The target is a bacterial PIN domain-containing protein: MILVDTSIWSLAFRKKQKTNTDMHIITELSELILNGRVVVIGAIRQEILSGLRDELQFQKLKNKLSIFKDIEVITQDYECAAQFYNQCRRHGIQGSHIDFLICAIAVRHRLEVFTLDQDFKHYQSYIGDCLSIYEPKS

The starting nanobody, numbered sequentially along its chain, is: QVQLVESGGGLVQPGGSLRLSCVASGFTLDPVEVNWFRQAPGKEREFVAGVFTILDFTYYADSVKGRFTVSRDDAKNTVYLQMNSLKPEDTGVYYCKRFDLLRKLLLWGQGTQVTVSS

Modelled complex:
Amino acid sequence: MILVDTSIWSLAFRKKQKTNTDMHIITELSELILNGRVVVIGAIRQEILSGLRDELQFQKLKNKLSIFKDIEVITQDYECAAQFYNQCRRHGIQGSHIDFLICAIAVRHRLEVFTLDQDFKHYQSYIGDCLSIYEPKS
Amino acid sequence: QVQLVESGGGLVQPGGSLRLSCVASGFTLDPVEVNWFRQAPGKEREFVAGVFTILDFTYYADSVKGRFTVSRDDAKNTVYLQMNSLKPEDTGVYYCKRFDLLRKLLLWGQGTQVTVSS
């Protein structure tokens, strides 16, 4: 199972012209979705939907996202995310609270994180190999 | 009852155009995958083009890129295949296929004949 963060979803749903690299990422995402390998969390779903001002567009996107299972977030995940945040900050690596919640969920459920955000490589340096990052095929 | 019906096939000269329709009944076209396939006489069924409606992502076999375009009309529950600059090699029976992502169910249409000849 692959936890897909907001950066990937934003690329997939934006209307701007896409590069060949962008199209490769969208193809990988499509294959993961077709194989039932994609999960999200409520915070990611919220970020995706919060970008829409038009109610018809909101309802269409909500319907599209309805096939994805949200992973339940428990108290342990928030505490683990706080530990990762402090661990990385002590080494000069800054990230959002949501970034570290994503890391905590991925570690607890042994998920790979699919992201365009290169900061996840920096988080991995201090969280360790228990944090897995999905690498699209070249 | 759930059905896919293709239409719009026919006889056309090389360089001509056709627009195929795949009309869905008993389900919506979102979120699903809808693909076009074709089968020439004596050959295996081959992928032509498709749409992944979750991402509004269209994709094409190399042999049809730049000549064929997939589009859809959600109000009519229809997926289209616009075929331009048709070649004799495009001759065959064209099928649409729907994959329901929630139920993991495949559905094929009955096909529509396209013939490109002088």

All structures and outcomes here are computed predictions, not measurements.

With Glu33Arg+Leu102Phe, the nanobody likely ranks below the starting design, the initial baseline. The substitutions reverse a CDR1 charge and enlarge a CDR3 side chain, but neither molecule docks reliably, so contacts cannot explain the difference.

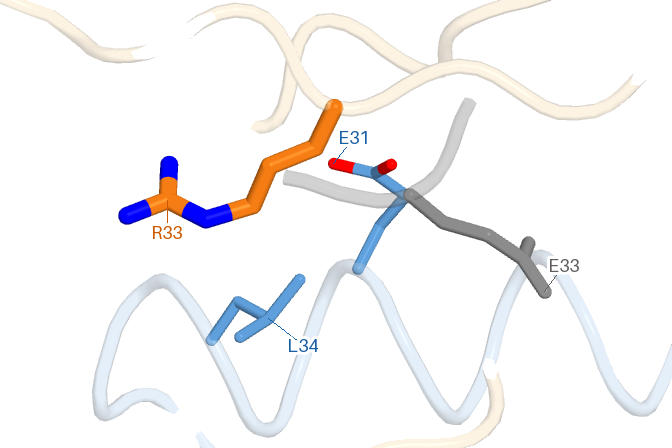
Glu33Arg near target Glu31 and Leu34, with the old side chain gray, the new one orange and target residues blue. These views use one predicted model apiece and draw its polar contacts as dashes; the text goes by what most predictions agree on, which may be fewer bonds.

After Pro31Asp+Phe52Asn+Phe57Val, the binder is expected to lose affinity. It acquires an acid in CDR1 and sheds two CDR2 rings, yet its placement remains unresolved.

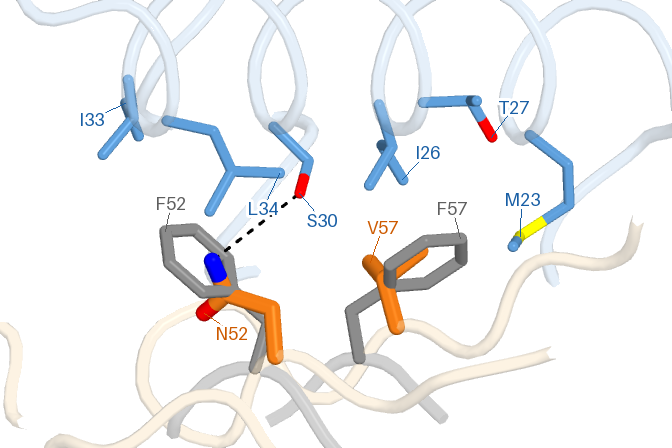
Phe57Val and Phe52Asn near target Ile26, Ser30 and Leu34.

Phe52Leu+Leu55Val is a predicted gain for binding. With these smaller CDR2 side chains, a defined complex emerges: Leu52 rests against target Ser30, Ile33 and Leu34, while Val55 grazes Ala12, Phe13, Leu29 and Ser30. Less bulk may let the loop settle onto this largely nonpolar helical surface. This mutant becomes the baseline.

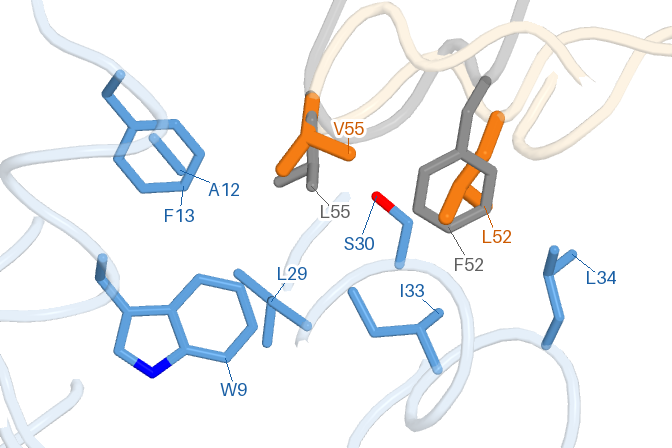
Leu55Val and Phe52Leu near target Phe13, Ser30, Ile33 and Leu34.

The Glu33Ile+Tyr59Lys+Leu101Ile mutant has lower predicted affinity. In the baseline, Tyr59 lies against target Leu34, Glu33 brushes the same residue, and Leu101 meets target Ile67. The mutant has no dependable placement, perhaps because a charged lysine and a β-branched isoleucine reproduce that packing poorly.

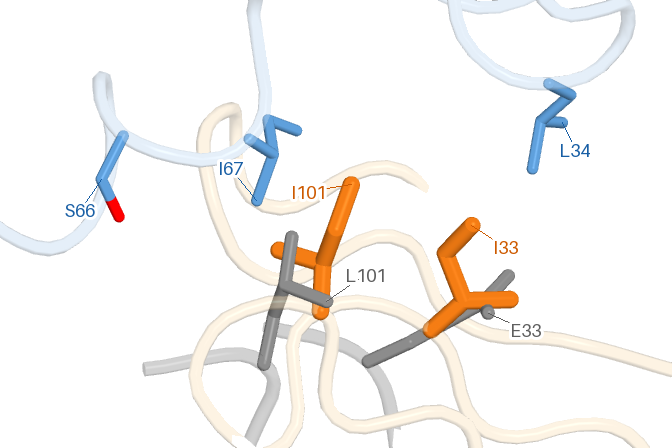
Leu101Ile and Glu33Ile near target Leu34, Ser66 and Ile67.

If the binder acquires Leu52Phe+Leu102Thr, the modelled complex becomes much less stable and loses its defined arrangement. Leu102 makes only a glancing contact with target Ser66, whereas Leu52 fits against Ser30, Ile33 and Leu34, making the restored ring the likelier cause.

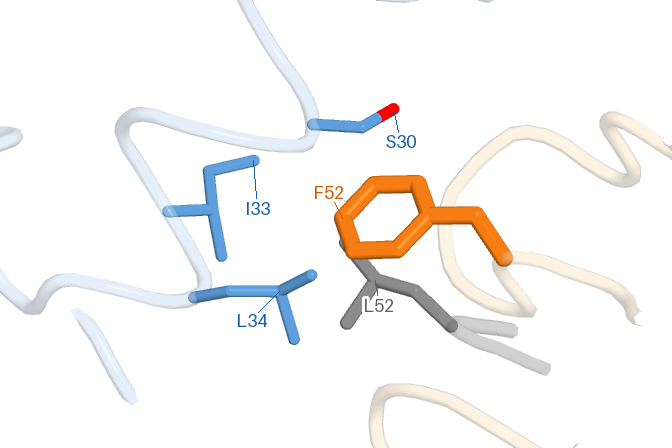
Leu52Phe near target Ser30, Ile33 and Leu34.

Asp30Glu+Leu52Phe+Leu101Tyr hurts predicted binding. It lengthens an acid at the fringe of target Lys60, Asn63 and Lys64, and puts rings in place of the leucines facing target Leu34 and Ile67. Docking again becomes uncertain, consistent with Phe52 being too bulky, although the accompanying substitutions may contribute.

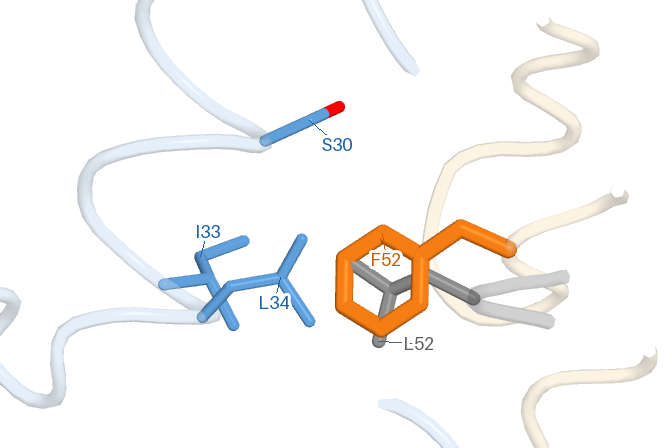
Leu52Phe beside target Ser30, Ile33 and Leu34.

With Ile54Leu+Phe57Val+Leu102Lys, the nanobody likely ranks far below the baseline. Ile54 originally contacts target Phe13, Lys64 and Leu65, and Phe57 covers Thr27 and Ser30. The mutant cannot be placed reliably, leaving it unclear whether the reshaped CDR2 or the new CDR3 charge is responsible.

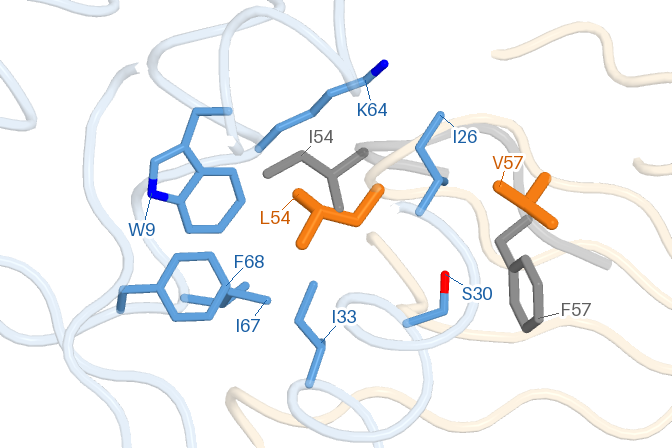
Ile54Leu and Phe57Val near target Ile26, Ser30, Lys64 and Phe68.

After Pro31Asn+Phe57Val, the binder is expected to show a large gain in affinity. Pro31 has no persistent partner, whereas the Asn31 amide hydrogen-bonds to target Ser66 and the Asn63 backbone, and packs against Asn63 and Ile67. Val57 meets Ile26 and Ser30 in place of Thr27 and Ser30. Binder Asp30 also gains a hydrogen bond to target Asn63, and Ile54 reaches target Ile33. Since Phe57Val also occurs in two weaker mutants, Asn31 is a plausible but unproven driver. Both substitutions enter the baseline.

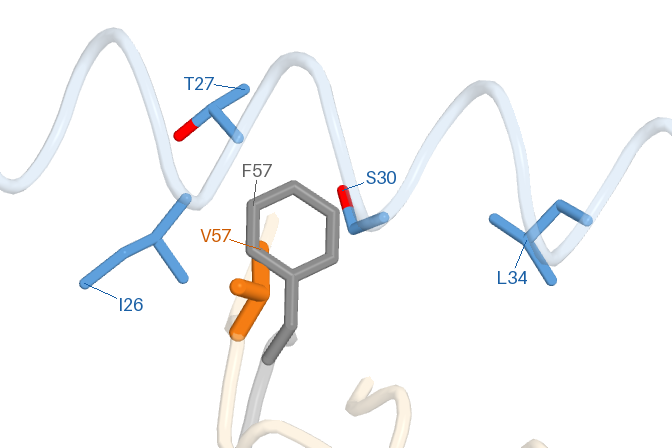
Phe57Val near target Ile26, Thr27, Ser30 and Leu34.

Glu33Arg+Leu52Asp+Ile54Leu is a predicted gain for binding. Arg33 keeps the contact with target Leu34 and adds a hydrogen bond to Ser30 and a salt bridge to Glu31, which a glutamate would tend to repel. Asp52 exchanges packing on target Ile33 and Leu34 for a hydrogen bond to Ser30. Leu54 adds target Phe13 to its existing partners Ile33, Lys64, Ile67 and Phe68.

Elsewhere, binder Val55, Phe99 and Leu101 gain packing on target Leu29, Leu34 and Ile33, respectively, while Asp30 releases Asn63 and Asn31 loses its bond to Ser66. Arg33 and Leu54 each appear in an earlier, weaker mutant, so any benefit probably depends on context. All three substitutions are carried forward.

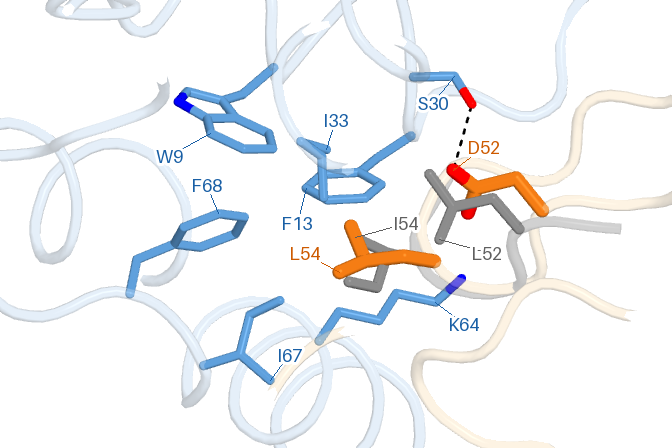
Ile54Leu and Leu52Asp near target Phe13, Ser30, Ile33 and Phe68.

The modelled affinity of the Leu54Ile+Asp56Tyr mutant falls sharply. Ile54 keeps its backbone hydrogen bond to target Lys64 but no longer packs against Phe13, Lys64 or Phe68. Tyr56 forfeits the aspartate's salt bridge to Lys64 without finding another partner, and binder Thr53 loses its backbone bond there. New packing by Val57 and Tyr59 apparently cannot compensate.

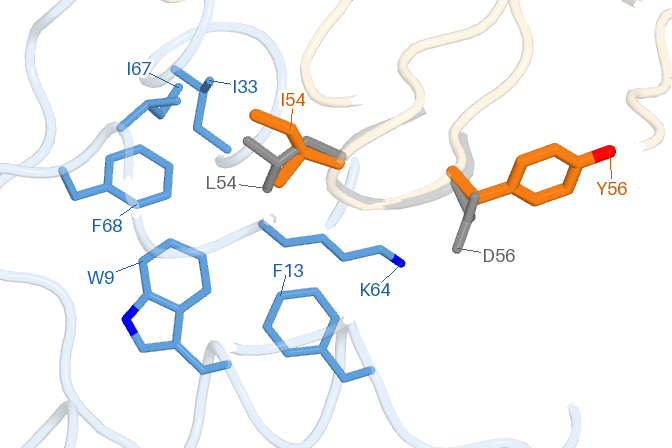
Leu54Ile and Asp56Tyr near target Phe13, Lys64 and Phe68.

Given Leu54Val+Val57Ile+Leu101Asn, the complex is predicted to be far less stable. The shorter Val54 retains only target Ile33 and Ile67, and both backbone bonds to Lys64 disappear. Polar Asn101 merely skims the hydrophobic patch that leucine covers. Ile57 extends from target Met23 to Ile26, Thr27 and Ser30, but this seems a poor exchange for the central packing.

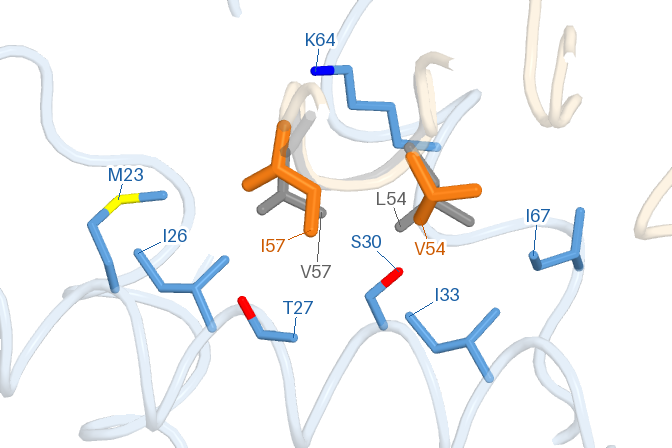
Leu54Val and Val57Ile near target Met23, Ile26, Ile33 and Ile67.

Asp52Glu+Leu54Arg greatly weakens predicted binding, and no clear complex remains. Arginine would bring charge into the hydrophobic site of Leu54, beside target Lys64, while the longer glutamate may overshoot target Ser30.

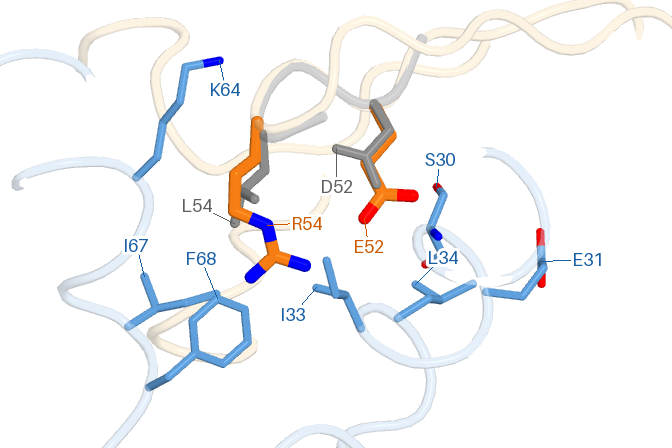
Leu54Arg and Asp52Glu near target Ser30, Ile33 and Lys64, superposed on the baseline complex.

With Asp52Asn+Val55Leu, the nanobody likely ranks well below the baseline. Asn52 preserves the hydrogen bond to target Ser30 but not the packing, and Leu55 trades target Ala12 for Phe13 and Ile33. Although binder Tyr59 now bonds to Ser30, Arg33 loses that bond, Thr53 releases Lys64, and Leu54 leaves target Ile33. The larger leucine may displace its neighbors, or the missing charge may unsettle Arg33.

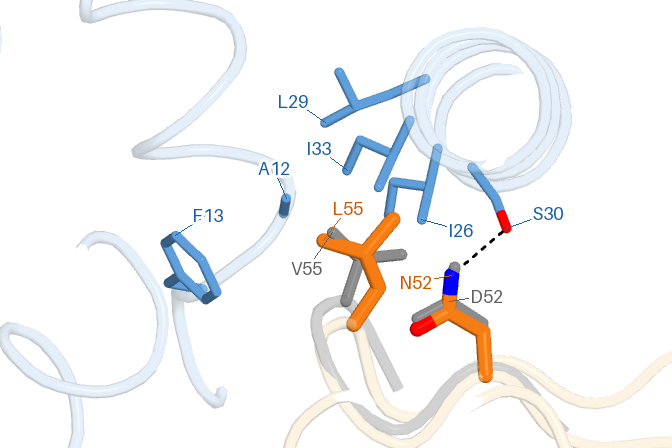
Val55Leu and Asp52Asn near target Ala12, Phe13, Ser30 and Ile33.

After Asn31Trp+Asp52Leu+Leu102Val, a large loss of affinity is expected, and the binding mode becomes uncertain. The substitutions remove the groups bonding to target Asn63 and Ser30 and shorten a side chain resting on Ile67. Earlier baselines accommodate Leu52, so the bulky tryptophan or the changed surroundings may matter more than leucine itself.

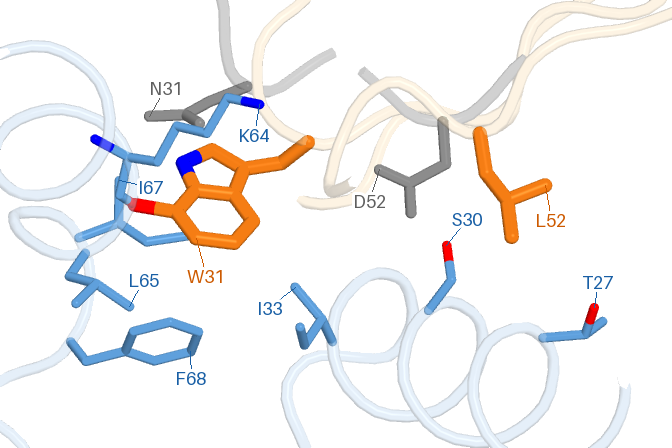
Asn31Trp and Asp52Leu near target Ser30, Lys64 and Ile67.

Asp52Lys+Phe99Met is a major predicted loss for binding, with no settled orientation. Lysine replaces the short partner of target Ser30 with a long cation that could repel binder Arg33, and methionine removes the ring lying on target Leu34.

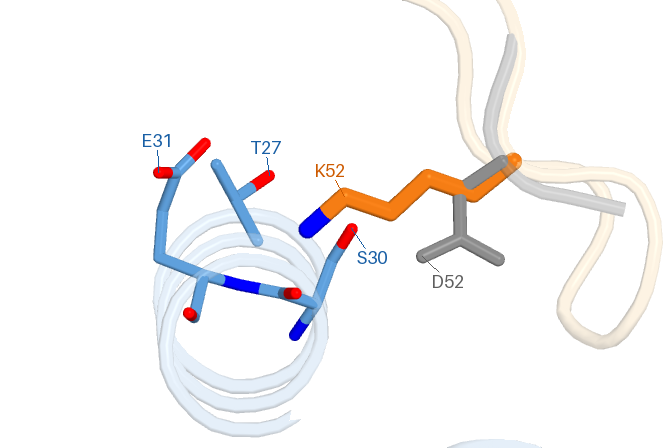
Asp52Lys near target Thr27, Ser30 and Glu31, superposed on the baseline complex.

The computed affinity of the Asn31Gln+Asp56Glu mutant drops steeply, and its docking is unreliable. Both substitutions preserve the functional group while adding one methylene, suggesting that the bond to the target Asn63 backbone, the salt bridge to Lys64, or both, depend on precise reach.

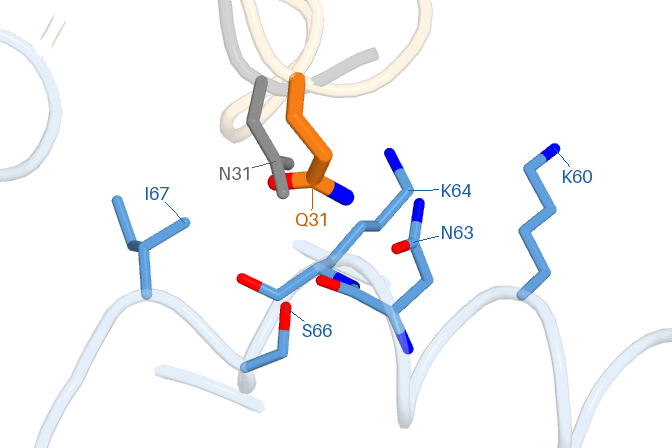
Asn31Gln near target Asn63, Lys64 and Ile67, superposed on the baseline complex.

With Asp52Ser+Val57Glu in place, the modelled complex is much less stable and has no well-defined geometry. Serine may be too short to reproduce the bond to target Ser30, and glutamate puts charge where valine meets hydrophobic Met23.

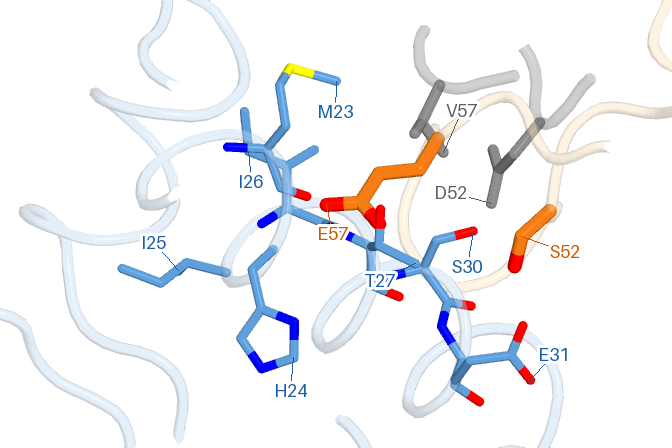
Val57Glu and Asp52Ser near target Met23, Thr27 and Ser30, superposed on the baseline complex.

The best design carries Pro31Asn+Glu33Arg+Phe52Asp+Ile54Leu+Leu55Val+Phe57Val relative to the start, with far stronger predicted binding and a confidently modelled interface. Its sequence is: QVQLVESGGGLVQPGGSLRLSCVASGFTLDNVRVNWFRQAPGKEREFVAGVDTLVDVTYYADSVKGRFTVSRDDAKNTVYLQMNSLKPEDTGVYYCKRFDLLRKLLLWGQGTQVTVSS

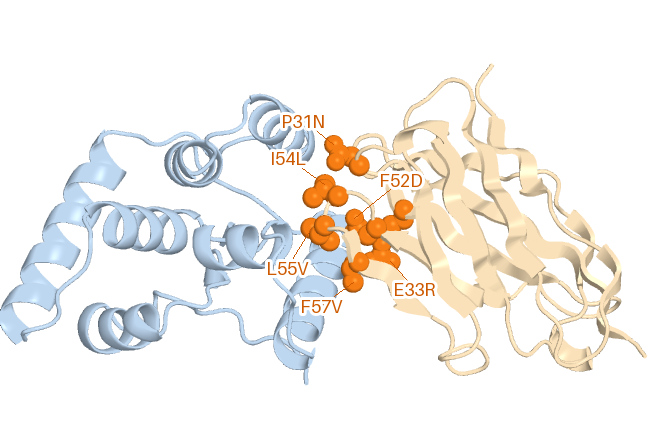
The final complex, with the target pale blue, the binder pale orange and side chains differing from the start as orange spheres.

Because no substitution is tested alone, the preferences belong to this combination. The predictions favor a closely fitted hydrophobic core: leucine at binder position 54 against target Phe13, Ile33, Ile67 and Phe68, with compact valines at 55, beside Ala12, Ile26 and Leu29, and at 57, beside Met23. In CDR3, nonpolar Phe99, Leu101 and Leu102 cover target Ile33, Leu34 and Ile67.

Around this core, they favor polar groups of matching length and charge: binder Asn31 for the target Asn63 backbone, Arg33 for Glu31 and Ser30, Asp52 for Ser30, and Asp56 for Lys64, which also receives backbone bonds from Thr53 and Leu54. They disfavor combinations that place a ring at 52 or otherwise replace its aspartate, put charge at 54 or 57, shorten Leu54, enlarge Val55, or lengthen Asn31 and Asp56.